Mutating a minibinder against a Lysobacter DUF3617 family protein

The binder covers a surface made mostly of strands, with a helical stretch at one side. Methionines, leucines and valines give this surface a greasy center, and acidic and other polar side chains lie around it. The target is a DUF3617 family protein from Lysobacter, possibly just one domain of it, and the 81-residue minibinder meets it mainly through helices 1 and 3.

Target sequence: MSTRAMITSILGAAALCVAHNAFAEVTFQPGLYETKVSYPDDGPGVETTRECLTAAEAKQESLERRLAETVQDASCKFTQRSIGGGRFSIAGTCNNDGVRSTLKQTGTYSATAMAMNMHMTLVASAGTAPISVRMVMSSRRVAATCPAGSDKD

Starting binder sequence: DEEARKILRALMRALMNFMMAVLGVFYKPPNKEAYKKLYKEFLKSLDGDDDKEDAEKIIRKFARIIFEEFQKEYKKKKKKR

Predicted complex (target, then binder):
């Protein structure tokens, strides 16, 4: 299937994201994942957690489906919503009662890892400095099996 | 100042909408009622507090609270099994 045919399928009238099956969706391998979260505007601290991803949960987690299901608010316009080639991107703007915001999230993925940067700016009124909210998250499979007490979940 | 609070609420709403959409990509869809409760409780804490915190700090606190609640709800679903 050519790249041109895939693009045409995306534009198909019947919501044919569909031309390919669940095996073509981006999913993550089961295992023990280490997730790191930081909030650059609050300083250098990093919060680290570990979670077990079971085979059943891995089947339920499709990045492509989740991205397509991103909630739309009438006050917001998403100007970019893409996934492919180990990257994903969401961009958009919102206007809520005169407050303008810009939303940008970019990231990478593979079968065993994901990373993203999320940057929101909010402008309370014309001429005011934007408020920046940034979040950096990464998750990486660090073991194929989970520790006792979590690996059966 | 009523106008400042109106603007802050709009900022919080925009942030909440974005966080729900983005975090929903990685975690199961959120419980909307839990988010409405968090939003109301956070607003009450601001009313009972002084006006010394600027909007920037308030918005960043709220963003962290939203993310933490997503993680809690995700972990609850895993424990039910």
């Amino acid at each position: 299937m050519s790249t041109r045919a895939m693009i045409t399928s995306i534009l198909g009238a019947a919501a044919l994201c569909v031309a390919h099956n669940a095996f073509a969706e981006v999913t993550f391998q089961p295992g023990l994942y280490e997730t790191k979260v930081s909030y650059p505007d609050d300083g250098p601290g990093v919060e680290t957690t570990r979670e077990c991803l079971t085979a059943a949960e891995a089947k339920q987690e499709s990045l492509e489906r989740r991205l397509a299901e991103t909630v739309q608010d009438a006050s917001c316009k998403f100007t970019q919503r893409s996934i492919g080639g180990g990257r994903f991107s969401i961009a958009g703007t919102c206007n809520n009662d005169g407050v303008r915001s810009t939303l940008k999230q970019t990231g990478t993925y593979s079968a065993t890892a994901m990373a993203m940067n999320m940057h929101m700016t909010l402008v309370a009124s014309a001429g005011t400095a934007p408020i920046s909210v940034r979040m950096v998250m990464s998750s990486r499979r660090v073991a194929a099996t989970c520790p006792a007490g979590s690996d059966k979940d | 100042d009523e106008e400042a609070r109106k603007i802050l609420r709009a900022l919080m709403r925009a942030l909440m909408n974005f966080m729900m959409a983005v975090l929903g990509v990685f975690y199961k869809p959120p419980n909307k009622e839990a988010y409405k409760k968090l939003y109301k409780e956070f607003l009450k804490s601001l009313d009972g507090d002084d006006d010394k915190e600027d909007a920037e700090k308030i918005i960043r606190k709220f963003a962290r609270i939203i993310f933490e609640e997503f993680q809690k709800e995700y972990k609850k679903k895993k424990k039910k099994r």

All structures and binding effects described here come from computer prediction, and none is measured. Each variant is made from the reference, the best design so far, and compared with it. Mutations are always in the binder.

Q: What does L23F do in helix 1?

A: The variant scores below the reference, still the starting design. L23 only grazes target M135, and with phenylalanine the binder cannot be placed reliably. A light contact need not mean spare room, and the rigid ring may fit less well than leucine.

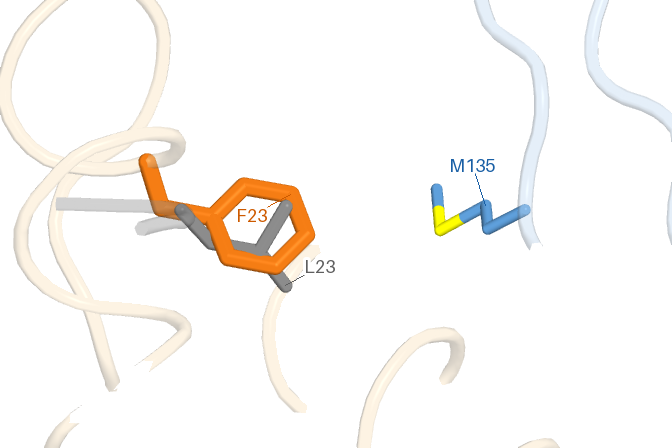
L23F laid onto the earlier pose near target M135, with the old side chain gray, the new one orange and target residues blue, as in all close-ups. Only one of the repeated predictions is pictured each time, with dashes for its possible hydrogen bonds; the text counts only contacts that most of the models share.

Q: How do F18L and V22A, both in helix 1, fare together?

A: The predicted effect is negative. In the reference, F18 rests against target L103 and M118, and V22 against target Q105, M116 and M118. The variant has no dependable binding position. Shrinking both side chains may leave this greasy patch underfilled, though neither mutation can be blamed alone.

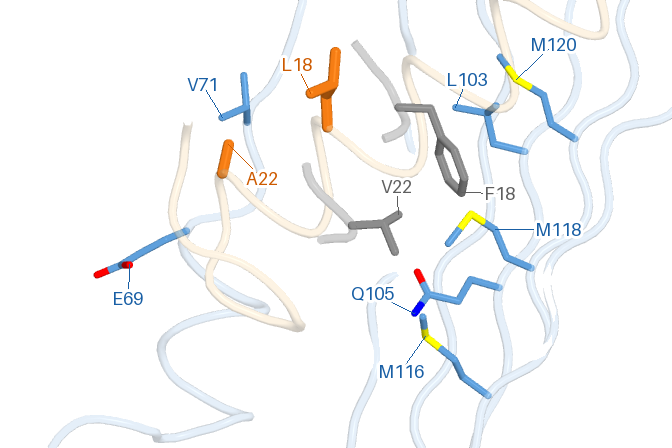
F18L and V22A laid onto the earlier pose, with target L103, Q105, M116, M118 and M120.

Q: What about K28P, in the loop after helix 1?

A: It brings a predicted gain and becomes the reference. K28 only brushes target R66, and P28 makes no lasting contact, so direct contacts do not explain the result. Proline restricts the backbone and may hold the loop in a useful shape. Removing a positive charge near the target's arginine could also help.

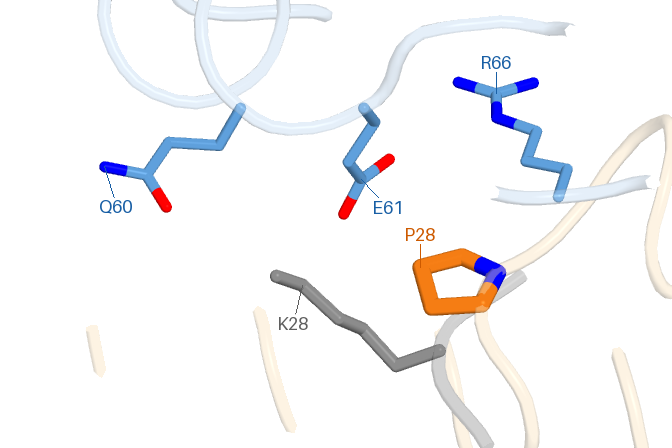
K28P with target Q60, E61 and R66.

Q: What happens with F26Y in helix 1 and K79R in helix 3?

A: The pair is computed to be unfavorable. F26 lies against target M114, M116 and M137, and its backbone hydrogen-bonds to target R66. Y26 instead meets target F88 and hydrogen-bonds to target Q105, while binder Y27 loses its hold on target E51. Position 79 has no consistent partner either way. The new hydrogen bond may not repay the lost methionine contacts.

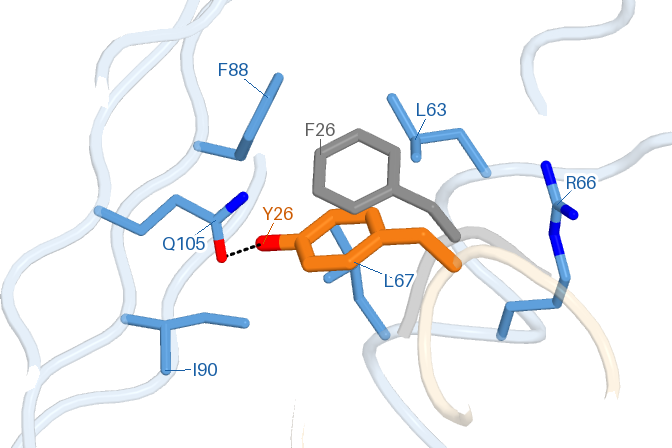
F26Y, with the old binder laid onto the new pose, near target L63, R66, F88 and Q105.

Q: How does the design respond to R64E in helix 3?

A: The predicted loss is large. R64 leans on target Y39 and forms a salt bridge with target D42, whereas the variant finds no credible placement. Glutamate reverses the charge beside target D42 and E47, probably turning attraction into repulsion.

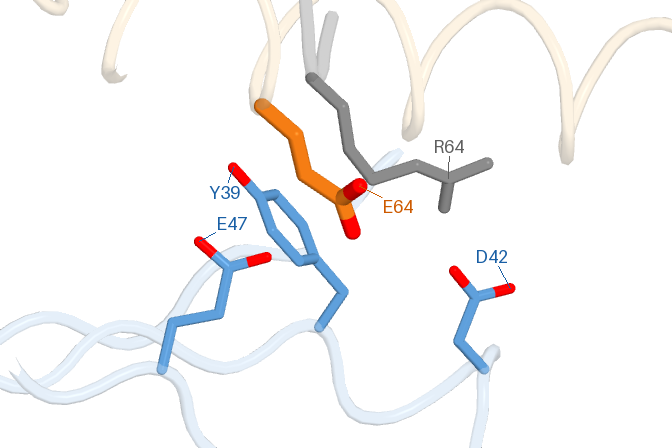
R64E with target Y39, D42 and E47.

Q: What does P28E do in the loop?

A: This variant scores far below the reference. P28 has no persistent target contact to lose, yet with glutamate the binding position becomes uncertain. The result fits the idea that proline shapes the loop. A negative charge near target E61 might add a further cost, which would explain why glutamate fares so much worse.

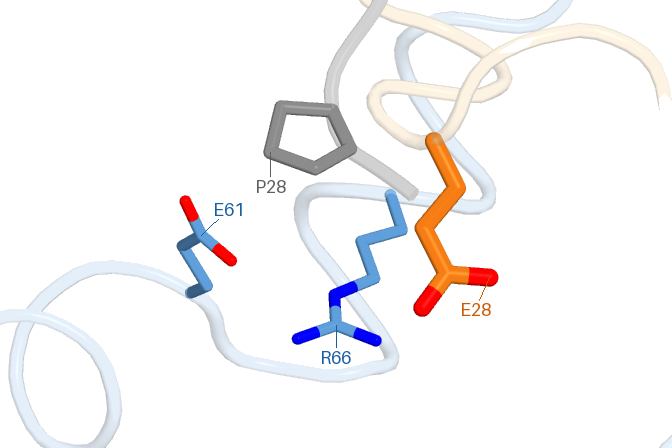
P28E laid onto the earlier pose, with target E61 and R66.

Q: What is the effect of A10W, early in helix 1?

A: It is predicted to be harmful. A10 sits against target N96 and V99. Tryptophan keeps the contact with V99 but trades N96 for target D97. The large ring may be a poor match for this partly polar loop, though the contacts give no clear cause.

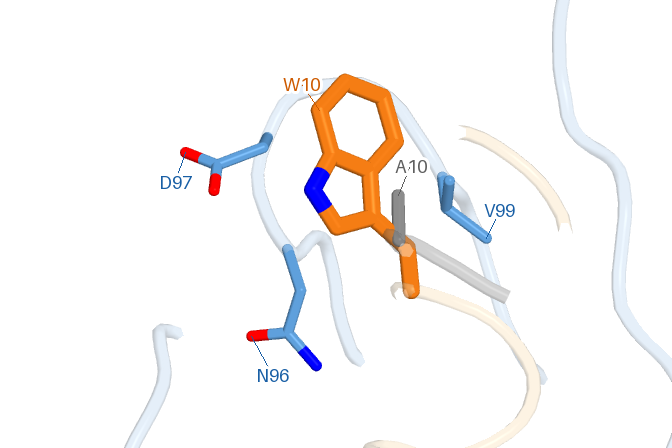
A10W with target N96, D97 and V99.

Q: And Y27I, just past the end of helix 1?

A: The result is a predicted loss. Y27 both lies against target E51 and hydrogen-bonds to it, while the isoleucine variant cannot be positioned with confidence. Isoleucine is shorter and has no hydroxyl, so it probably cannot replace either interaction.

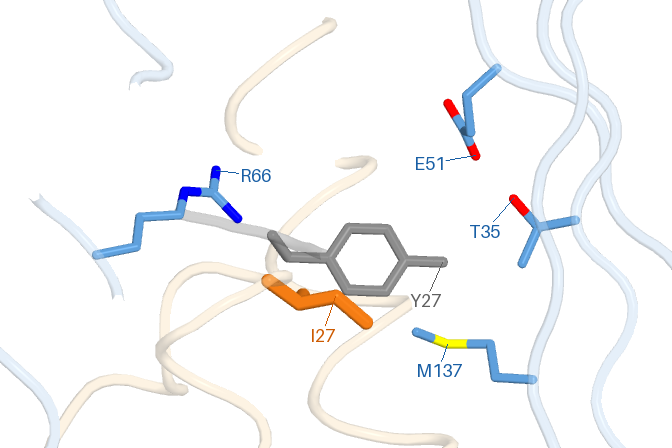
Y27I with target T35, E51, R66 and M137.

Q: How does R64N fare in helix 3?

A: It is computed to be strongly unfavorable. Arginine's contact with target Y39 and salt bridge with target D42 give way to an unreliable binding position. Asparagine is neutral, so repulsion alone cannot explain the losses at position 64. The site seems to need a positive charge, a long side chain, or both.

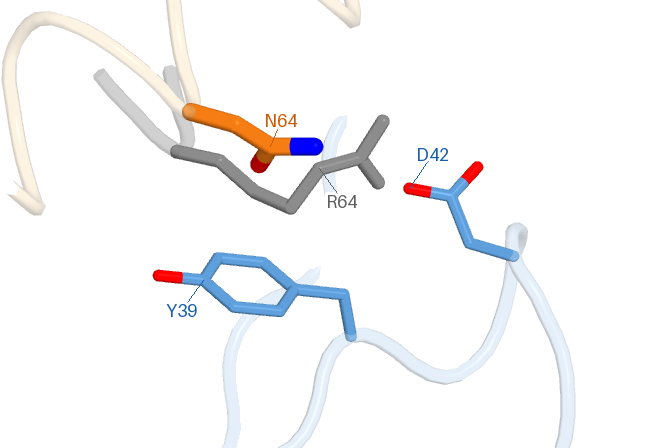
R64N laid onto the earlier pose, with target Y39 and D42.

Q: What comes of pairing Y27H in the loop with Q71Y in helix 3?

A: The predicted effect is strongly negative. The reference has hydrogen bonds from Y27 to target E51 and from Q71 to target T49, and the variant yields no trustworthy complex. Histidine may fall short of the glutamate, and tyrosine may crowd the same strand. Their shares of the loss cannot be separated.

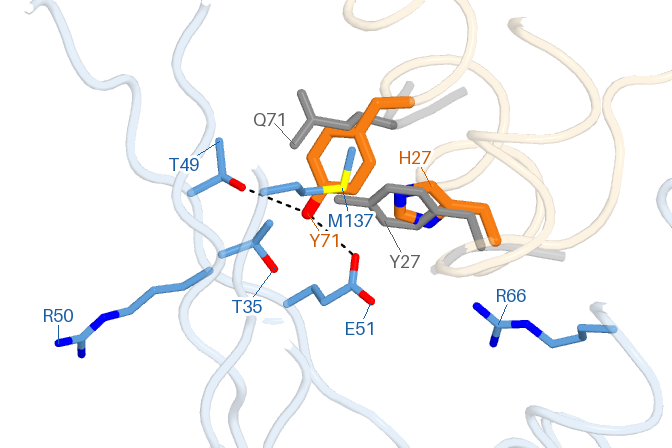
Y27H and Q71Y with target T35, T49, R50 and E51.

Q: What about F18N in helix 1 together with K79R in helix 3?

A: The variant scores far above the reference and replaces it, carrying both mutations forward. In the outgoing reference, F18 touches a mixed patch that includes target C94, S101, L103 and M120. N18 keeps the M120 contact and hydrogen-bonds to target S101, while R79 lightly brushes target D151 and K152.

Helix 1 also changes its contacts. Binder A14 takes over from A10 at target V99, the backbone of binder V22 bonds to target Q105, and binder I7 and A21 lose their contacts. A small polar side chain may let the helix sit better, something leucine's lack of a hydrogen-bonding group might not allow. A contribution from K79R cannot be excluded.

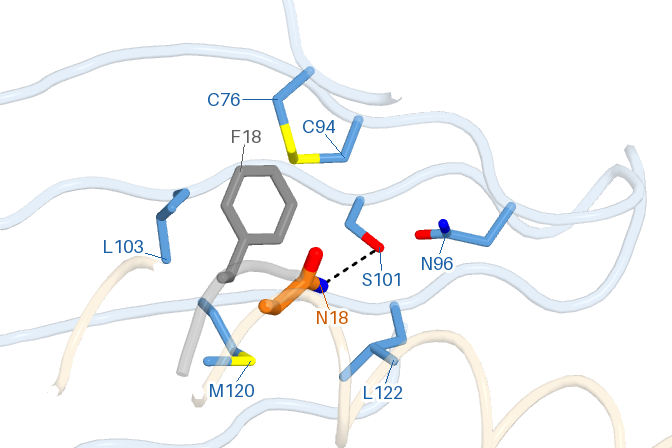
F18N with target C94, N96, S101, L103 and M120.

Q: What does E68K do in helix 3?

A: It is predicted to be harmless, with no gain, and the reference stays. E68 sits near the like charge of target E47, and lysine turns that pairing into a salt bridge. However, binder R64 loses its own bridge to E47, so the mutation may simply exchange one partner for another.

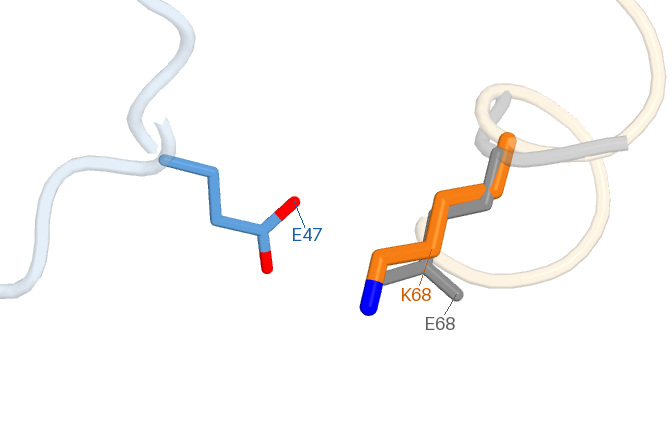
E68K with target E47.

Q: How do G24N in helix 1 and Y27F in the loop fare?

A: Together they score below the reference. The backbone of G24 hydrogen-bonds to target T70, and Y27 bonds to target E51. Both bonds vanish, and the new side chains merely skim target R66. Phenylalanine is tyrosine without the hydroxyl, so the result fits a role for that group, although adding bulk at position 24 could also be responsible.

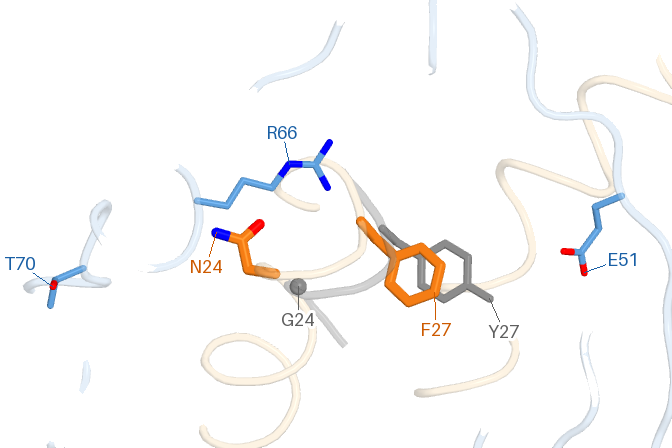
G24N and Y27F with target E51, R66 and T70.

Q: What follows from V22F in helix 1 and Q71L in helix 3?

A: The combination is predicted to be harmful. V22 nestles against target L103 and M118. F22 gives up L103 but spreads across target Q105, M116, M118, M135 and M137, keeping the backbone bond to Q105. L71 settles against target T49, which glutamine only grazed, and binder K78 leaves target E57. The wider contacts do not explain the loss, though the ring might strain the fit or leucine might be ill suited to a polar strand.

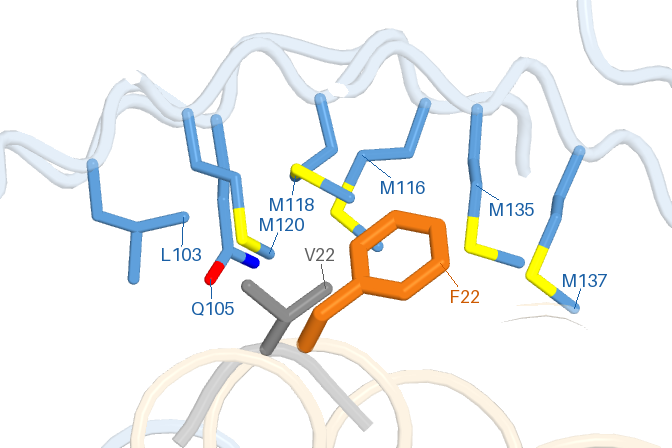
V22F with target L103, Q105, M116, M118, M135 and M137.

Q: What do R60K and A63F do in helix 3?

A: They bring a large predicted loss. R60 forms a salt bridge with target D41 and a hydrogen bond to the backbone of target S132, whereas K60 makes only glancing contact. A63 hardly reaches target V133, while F63 presses into target Y39, M118, V133 and M135. Binder M19 and F67 lose contact with target M120 and M137, respectively. The ring may prop the helices away from the surface, and lysine may be unable to reproduce arginine's bonding.

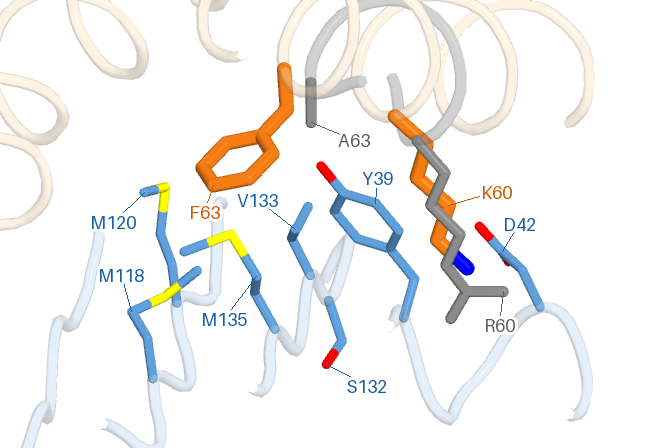
R60K and A63F with target Y39, M118, S132, V133 and M135.

Q: What happens with V25P in helix 1 and R64K in helix 3?

A: The predicted effect is positive, and both mutations enter the reference. V25 touches target F88, whereas P25 fits against R66, L67 and T70 of the target's helix, with its backbone hydrogen-bonding to R66. K64 keeps arginine's contact with target Y39 and salt bridge with target D42, but drops the bridge to target E47.

Binder F26 gains a contact with target L63, while binder R13 loses its bridge to target D97. Proline may suit the last turn of helix 1, and lysine preserves the length and charge that position 64 seems to need. Neither mutation is tested alone.

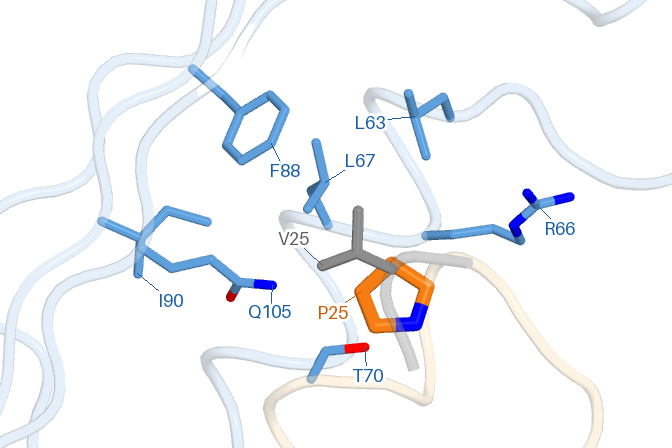
V25P with target L63, R66, L67, T70 and F88.

Q: How does F26Y in helix 1 fare with K32E in helix 2?

A: The variant scores about level with the reference and is not kept. Like F26, Y26 touches target L63, M114, M116 and M137, but it exchanges target F88 for a hydrogen bond to target Q105. Position 32 stays clear of the target. Binder K78 gains a bridge to target E57, and binder V22 loses target M116. Tyrosine retains the methionine contacts here, which may be why it is tolerated better than before.

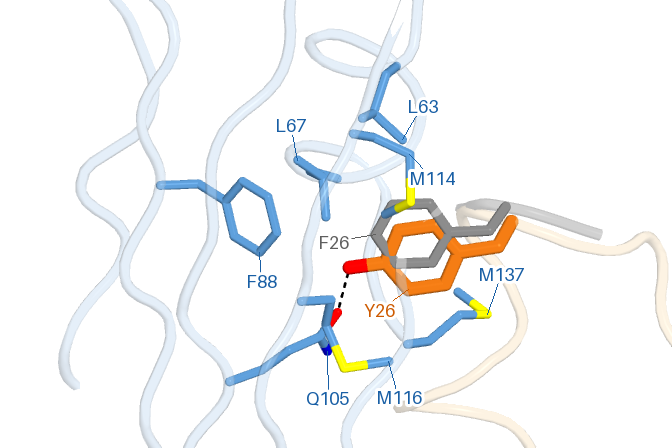
F26Y with target L63, F88, Q105, M114, M116 and M137.

Q: What about G24N in helix 1 with E68R in helix 3?

A: The pair is computed to be highly unfavorable. G24 has no regular partner in this reference, while N24 meets target M137. R68 replaces the like-charge pairing with a salt bridge to target E47. The binder shifts, however, breaking the bonds from its N18 to target N96 and from its V22 backbone to target Q105. Since E68K was neutral and both G24N variants lose, added bulk at position 24 is the likelier cause, though it is never isolated.

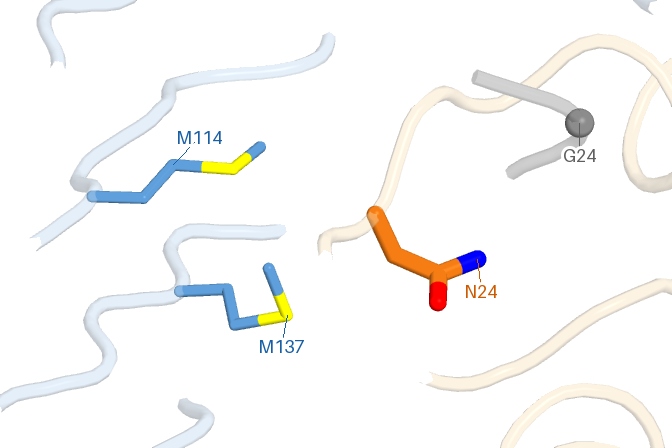
G24N, with the old binder laid onto the new pose, near target M114 and M137.

Q: What does F26Y in helix 1 do alongside K61E in helix 3?

A: There is essentially no predicted change, so the reference stands. Y26 again keeps the contacts F26 has with target L63 and the methionines, loses target F88 and hydrogen-bonds to target Q105. It also reaches target L67. Neither residue at position 61 engages the target. Gains and losses appear to cancel once more.

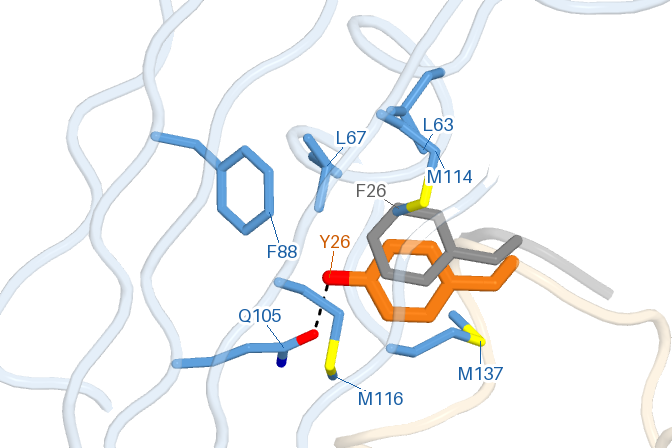
F26Y with target L63, L67, Q105, M114, M116 and M137.

The best design overall carries F18N, V25P, K28P, R64K and K79R. It scores far above the starting design, and its interface is predicted with confidence.

Final binder sequence: DEEARKILRALMRALMNNMMAVLGPFYPPPNKEAYKKLYKEFLKSLDGDDDKEDAEKIIRKFAKIIFEEFQKEYKKKKRKR

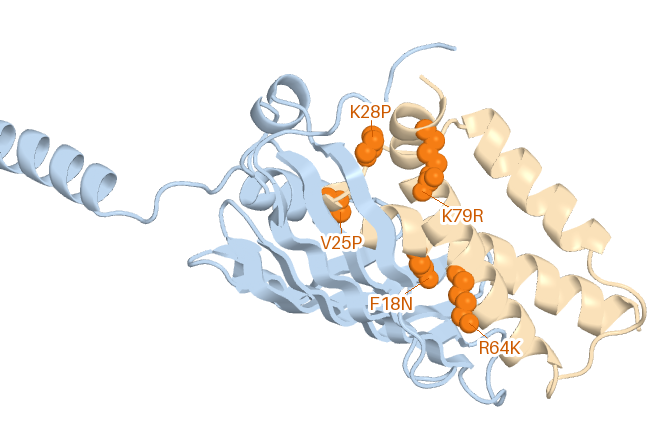
The whole final complex, with the target pale blue, the binder pale orange and side chains that differ from the start as orange spheres.

Across the target's greasy center, the predictions favor nonpolar side chains of fitting size. Binder L11, L15 and M19 cover the region around target M120 and L122, while V22, L23, F26 and F67 cover target M114, M116, M118, M135 and M137. Position 26 can also accept tyrosine in the final setting. Beside this center, the favored design has a small polar residue, binder N18, bonding to target N96 and S101.

At the acidic rim, the predictions favor arginine at binder position 60 for target D41, lysine or arginine at 64 for target D42, and tyrosine at 27 for target E51, with binder Q71 bonding to target T49 and E51. Proline is favored at binder position 28 and, with K64, at 25 against the target's helix.

The predictions argue against a short neutral or acidic residue at binder position 64, glutamate at 28, replacing Y27, and large rings at 10 or 23. From paired mutations only, they also caution against resizing V22 or adding bulk at 24 or 63. A new contact or salt bridge often brings no predicted gain when an existing one is lost in exchange.